# Designing a minibinder for a Maricaulis DUF3291 protein

A tryptophan sits on one helix of this site, flanked by arginines and close to a stretch of leucine, valine and methionine side chains. It belongs to our target, a DUF3291 domain-containing protein from Maricaulis, possibly shown here as a single domain.

Target sequence: MNAAAHHLAQINVAYARYDIEDPRFQPFVDLLDPVNAMAERMPGFIWRNAEPEPPGTLEAAGLGDPRLLVNMSVWMDIDSLAMFVFKTAHLKVMNRRAEWFRSVDAPTMALWWVKAGHVPTPQEAADKLDALARTGATPEAFTFHSLFLPDGSDFELDRSRFTLA

The starting binder has 76 residues and three helices: GKKMTKEEKKEFLKKLYEDMAKFYDQFSGLPPEQRRSILEALEEFYQAMKKIVFENDDLDEDDIEDIWYLAFYLFI

Computed backbone of the complex, before any changes:
Amino acid sequence: MNAAAHHLAQINVAYARYDIEDPRFQPFVDLLDPVNAMAERMPGFIWRNAEPEPPGTLEAAGLGDPRLLVNMSVWMDIDSLAMFVFKTAHLKVMNRRAEWFRSVDAPTMALWWVKAGHVPTPQEAADKLDALARTGATPEAFTFHSLFLPDGSDFELDRSRFTLA
Amino acid sequence: GKKMTKEEKKEFLKKLYEDMAKFYDQFSGLPPEQRRSILEALEEFYQAMKKIVFENDDLDEDDIEDIWYLAFYLFI
């Protein structure tokens, strides 16, 4: 095994229109634990931000707005994350996201490679969102629209492997 | 939005269960304990969705599907 093996890190952010404790948000909040539990059992899952960050950490990274939902995780490879995401979530085009979340004119998710064993920080992840906003998708920071391997070469996802036939 | 009838709620959950069963079949090559752990998580998700569908009469099918999609989207 190459000691410099890499794992895939991800961040996703969403700016809620309501306080998380608002009853209008309760159906969404009720699904978070079941979804996270499912992810944690998937092949290739490594880590997620299950524990609160130390006080001030999110704020220092620019991610401290109490209405900003921040999710981070690490997966062994692109296929592992894609298995979870595309097999569970892509059955319908989302038409009404704006009723729950603000639209923002900036990237809300990013993917990047980390060395195996590395746990990404909020600042590292915020820097990846900024890089994506500045340059678009590159091997430094990318999305499912334009994927890269750790050596920087293009990766093409075979979506037929992940459909619910 | 248009409220779901009791029959539409049952049909939505039937389709959800069928989709989850197809998803579960993708793990047939994994060790039994890992498959069982995945099945447990899928059952937990299904019960949460069932509760949402039957306890929120003011949500239409699009609302429920958006909530479902957002929960997975925000994880990733």

Every structure and effect described here is a computational prediction, judged at the interface, and none has been measured. Each round makes replacements in the best design so far and is compared with it. Replaced residues are always the binder's, and the partners they touch are the target's.

1. What do A48L and L70Y do? A48, in helix 2, touches target P34, while L70, in helix 3, nestles among F28, M94, R97, W100 and F101. Prediction: the variant is a much poorer predicted binder, with no reliable placement on the target. Both side chains grow, so crowding is plausible, especially in the enclosed space around L70.

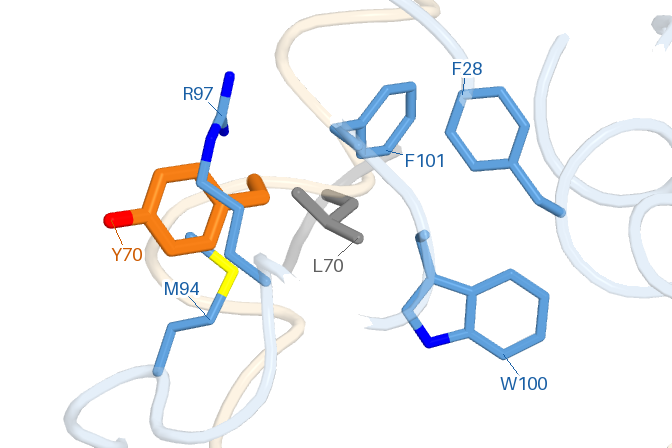
L70Y overlaid on the earlier pose near target F28, W100 and F101, with the old side chain gray, the new one orange and target residues blue. In every panel, a dashed line is a polar contact in that particular model; the text counts only contacts that most of the models share.

2. How do D63N, D66E and L74F fare in helix 3? D63 forms a salt bridge with target R96, and D66 contacts M94 and R96. L74 rests on A14, F28 and F101, its backbone hydrogen-bonded to N71. Prediction: together they make a poorer predicted binder. E66 holds on to R96, but neutral N63 loses the salt bridge, and F74 loses both aromatic partners and the hydrogen bond. Any of these losses could contribute.

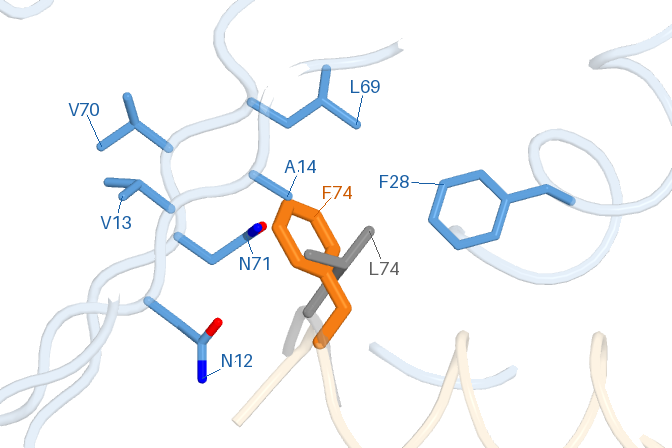
L74F with target A14, F28 and N71.

3. What about A41L, D62Y and F75L? A41, in helix 2, lies against target M38 and R41, and D62 pairs with K92. In the tail, F75 touches V35, N36, A39 and F84. Prediction: this is a far poorer predicted binder, and its position is uncertain. Leucine may crowd the space alanine filled, and tyrosine cannot keep the charge pair, but the effects cannot be separated.

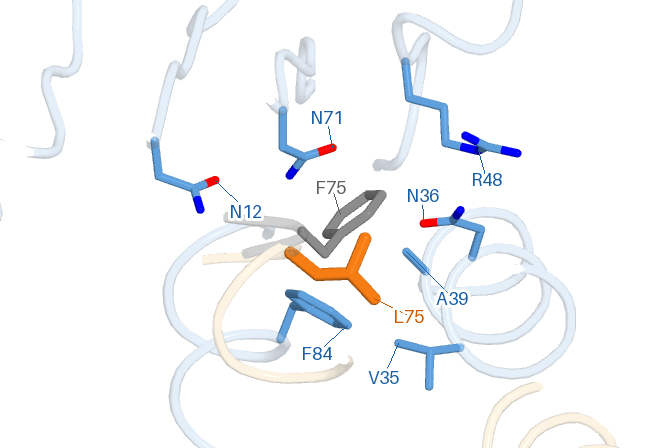
L75 in place of F75, near target V35, A39 and F84.

4. What follows from A48I and E65D? A48 meets target P34, and E65, in helix 3, makes a salt bridge with K92. Prediction: a poorer predicted binder results. D65 keeps the bridge and I48 adds a contact with D30, but binder L74 slips off A14 and F101, and binder Y69 leaves A89. The bulkier isoleucine may nudge the binder out of place.

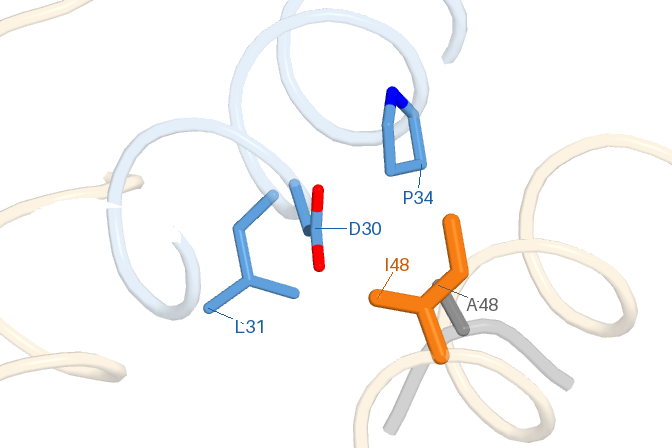
A48I beside target D30, L31 and P34.

5. How does helix 2 respond to I38P and E44D? I38 leans on target R41 and M42, whereas E44 only grazes P34 and A37. Prediction: the design is a much poorer predicted binder, without a dependable docked structure. Proline is the likelier cause, since it cannot donate the backbone hydrogen bond that a helix needs.

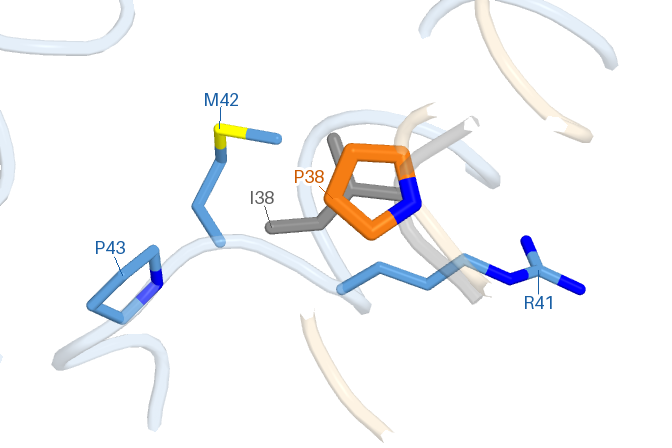
I38P overlaid on the earlier pose, with target R41, M42 and P43.

6. What happens with D63T and F75G? D63 pairs with target R96 but lies near the like-charged E99, and F75 covers V35, N36, A39 and F84. Prediction: the variant is neither a better nor a poorer predicted binder, so the starting design stays. T63 hydrogen-bonds to R96 and touches W100. Glycine makes almost no contact, though binder L74 gains a backbone hydrogen bond to N12. Either the phenylalanine is dispensable or these gains offset its loss.

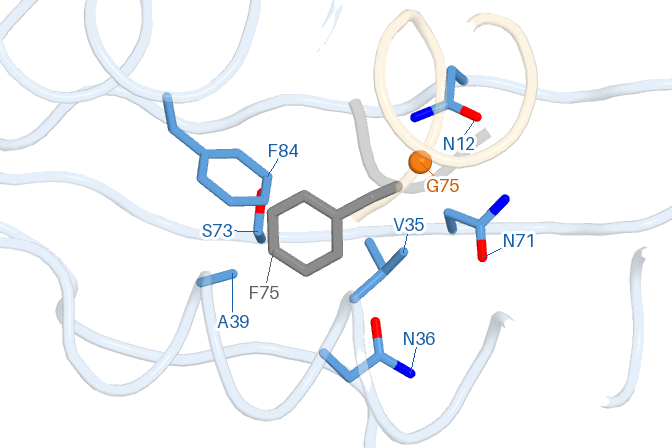
F75G near target N12, V35, A39 and F84.

7. Where do I52Y and D63W lead? I52, in helix 2, sits on target P27 and L31, and D63 has its salt bridge to R96. Prediction: they give a far poorer predicted binder that finds no convincing pose. Threonine was tolerated at 63 in round 6, so the bulk of the new rings seems a likelier problem than the lost charge.

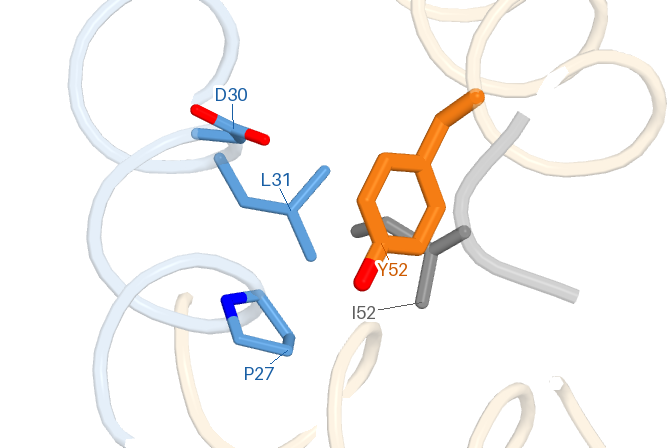
I52Y with target P27, D30 and L31.

8. What is the effect of I38T, A48K and F72W? I38 contacts target R41 and M42, and A48 contacts P34. F72, in helix 3, fits among V35, M38, F84 and T88. Prediction: this trio makes a much poorer predicted binder, with no trustworthy pose. Threonine offers less nonpolar surface, while lysine and tryptophan both need more room, and any of them could be responsible.

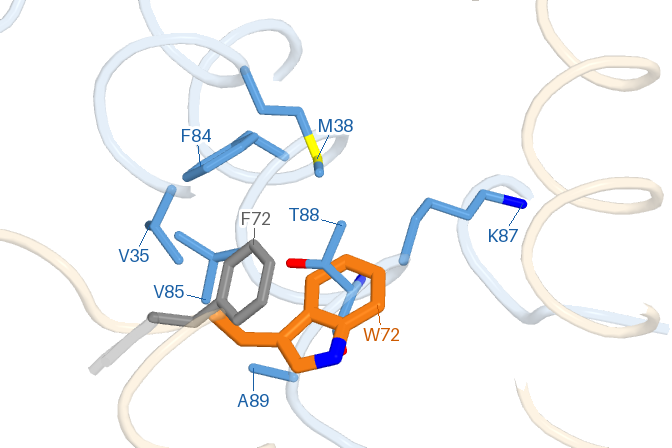
F72W overlaid on the earlier pose among target V35, M38, F84 and T88.

9. How do F45V and A71S compare? F45, in helix 2, spreads over target L31, P34, V35 and M38, and A71, in helix 3, touches L31. Prediction: the result is a better predicted binder, and both replacements carry forward. V45 keeps P34 and M38, and S71 keeps L31. Binder F23 now reaches M38 and binder D63 reaches W100, although a few other contacts fade. A smaller side chain at 45 may let the helices settle more comfortably, but serine could share the credit.

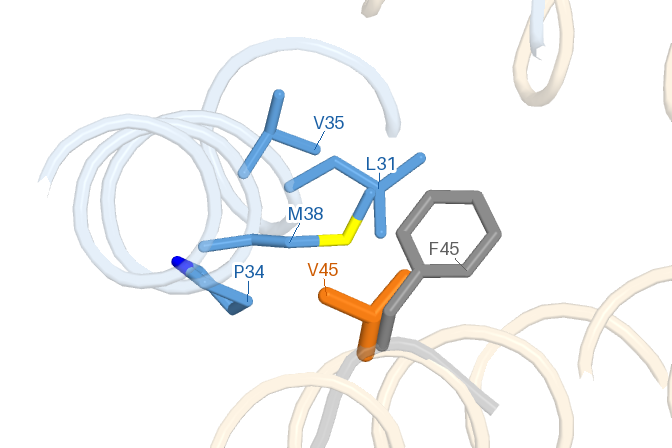
F45V against target L31, P34, V35 and M38.

10. What comes of F72S and L74R? F72 fills the space by target V35, M38, F84 and T88, while L74 touches A14 and F101 and bonds through its backbone to N71. Prediction: the pair yields a poorer predicted binder. S72 hardly reaches V35 and F84, and R74 trades nonpolar packing for hydrogen bonds to N12 and N71. Those bonds probably cannot repay the loss of two hydrophobic side chains.

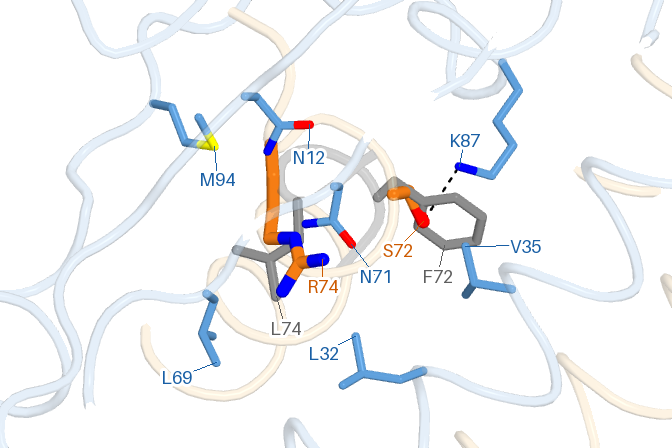
L74R and F72S near target N12, V35 and N71.

11. What do F54L and Y73E bring? F54, in helix 2, has no lasting contact with the target, and Y73, in helix 3, rests on M94. Prediction: the variant is a better predicted binder and becomes the best design so far. E73 forms a salt bridge with R97, binder D66 gains contacts with M94 and N95, and binder I67 meets W100. The new charge pair is the likely reason, though L54, still away from the target, could act indirectly.

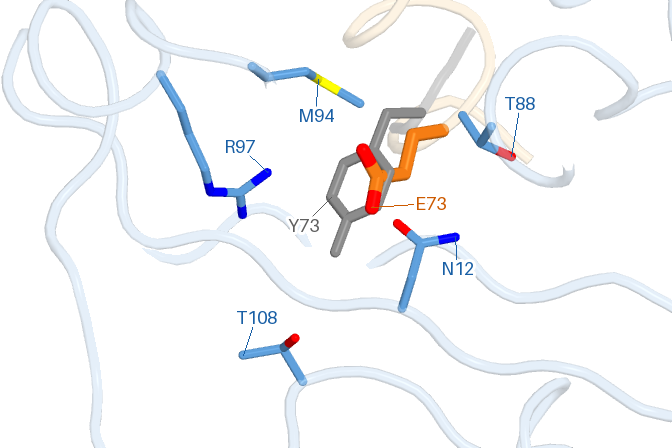
Y73E with target M94 and R97.

12. What happens with F27Q, L70G and I76Q? F27, in the loop after helix 1, touches target M42, P43 and M83. L70 occupies the pocket by F28 and W100, and the terminal I76 lies on F84 and V85. Prediction: this is a far poorer predicted binder, with no settled placement. All three replacements remove nonpolar surface, and glycine may also loosen helix 3.

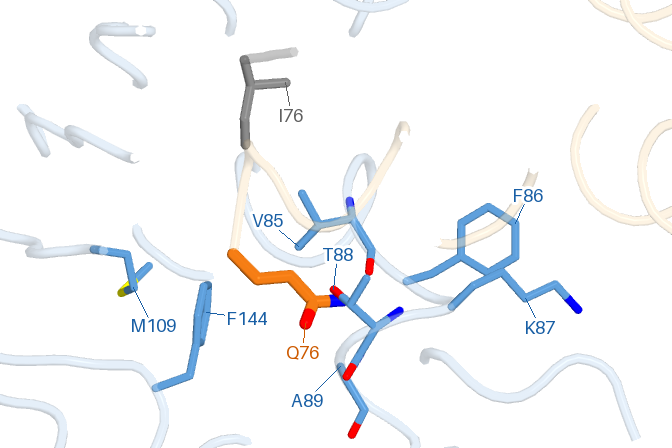
I76Q overlaid on the earlier pose near target V85, F86 and K87.

13. And F27Q and I76Q with S37E? F27 and I76 start with the same partners as before, and S37, in helix 2, hydrogen-bonds to target R41. Prediction: this combination is a better predicted binder, and all three replacements are kept. E37 makes a salt bridge with R41, while both glutamines make only faint contact. Helix 1 shifts its contacts, with binder Y24 taking over M38 and M42 and binder F23 reaching F162. The charge pair and repacking probably both help. The comparison also points to L70G as the trouble in round 12, although that variant lacked S37E too.

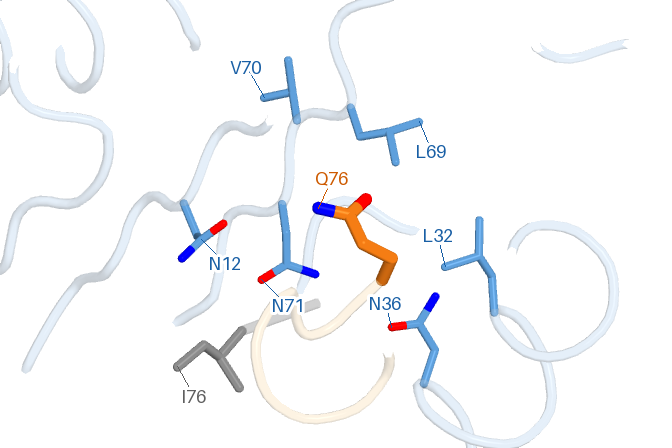
I76Q, with the old binder overlaid on the new pose, near target N12, N36 and N71.

14. How do I38F and E65L fare? I38 now packs against target M42 and P43, and E65 against V93. Prediction: a poorer predicted binder emerges. Both new side chains keep the same partners, and binder L70 even adds a contact with F101, so the contacts do not explain the decline.

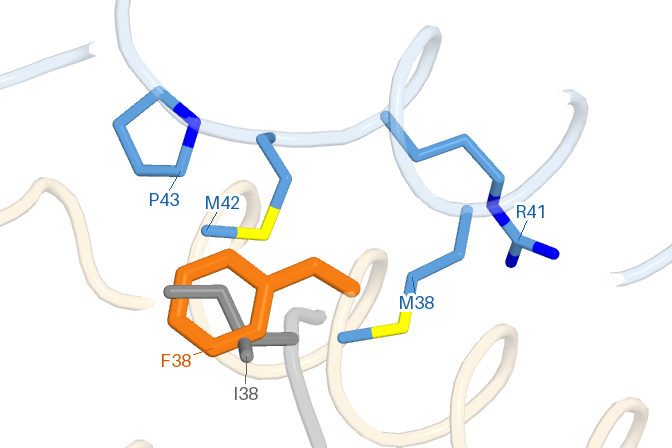
I38F beside target M42 and P43.

15. What do F23L and Y69F do? F23, in helix 1, lies among target F86, K87, F162 and L164, and Y69, in helix 3, touches H90 and V93. Prediction: the design is a much poorer predicted binder and docks differently. L23 has no stable partner, and F69 ends up by M42, M83 and K87. Losing the ring at 23 may release an anchor, though the missing hydroxyl at 69 could also matter.

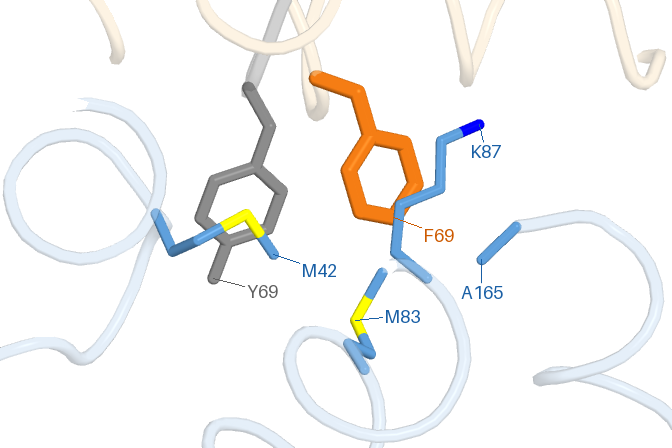
Y69F, with the old binder overlaid on the new pose, near target M42, M83 and K87.

16. What about Q34Y and I67Y? Q34, in helix 2, touches target P43, and I67, in helix 3, contacts P27, F28 and W100. Prediction: the variant is about as good a predicted binder as the best design so far, which stays. Both tyrosines keep the old partners, and Y67 adds hydrogen bonds to R24. Contacts lost elsewhere, to P27, L31 and W100, may cancel the gain.

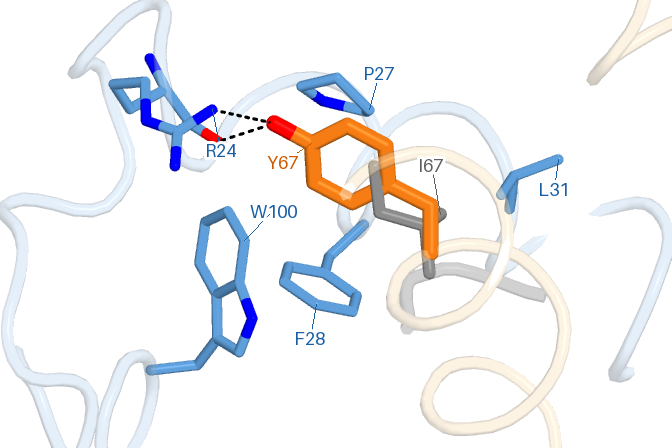
I67Y with target R24, P27, F28 and W100.

The best design overall comes from round 13 and carries F27Q, S37E, F45V, F54L, A71S, Y73E and I76Q. It is a far better predicted binder than the start, with a confidently modelled interface.

Final sequence: GKKMTKEEKKEFLKKLYEDMAKFYDQQSGLPPEQRREILEALEEVYQAMKKIVLENDDLDEDDIEDIWYLSFELFQ

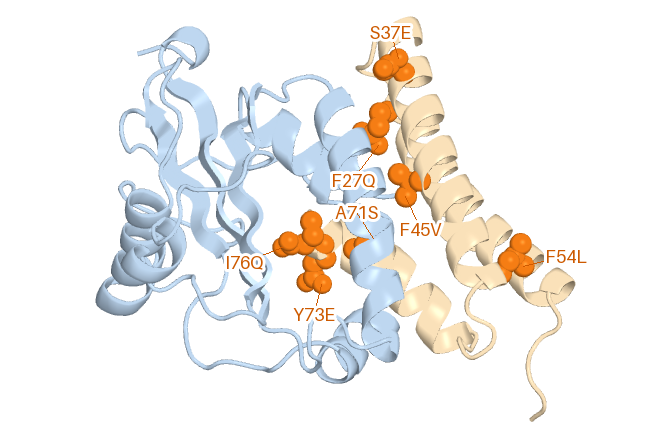
The final complex, with the target pale blue, the binder pale orange and side chains that differ from the start as orange spheres.

So what does this target want? The predictions favor a closely fitted hydrophobic core. That means leucine at binder position 70, against target F28 and W100, and phenylalanine at 72, against V35, M38 and F84. They also favor leucine at 74, isoleucine at 38 beside target M42, and aromatic rings at 23 and 24. Around this core they favor acids facing the target's arginines: binder E37 with R41, E73 with R97, and D62 and D66 with R96.

Along the target helix bearing P34 and M38, the predictions favor compact side chains, with valine at binder position 45 and alanine at 41 and 48. Positions 27, 34, 67, 75 and 76 appear more forgiving. Extra bulk in tight spaces, proline in helix 2, and polar residues or glycine at the hydrophobic anchors all look best avoided. Because the replacements came in groups, each single-position preference remains an inference.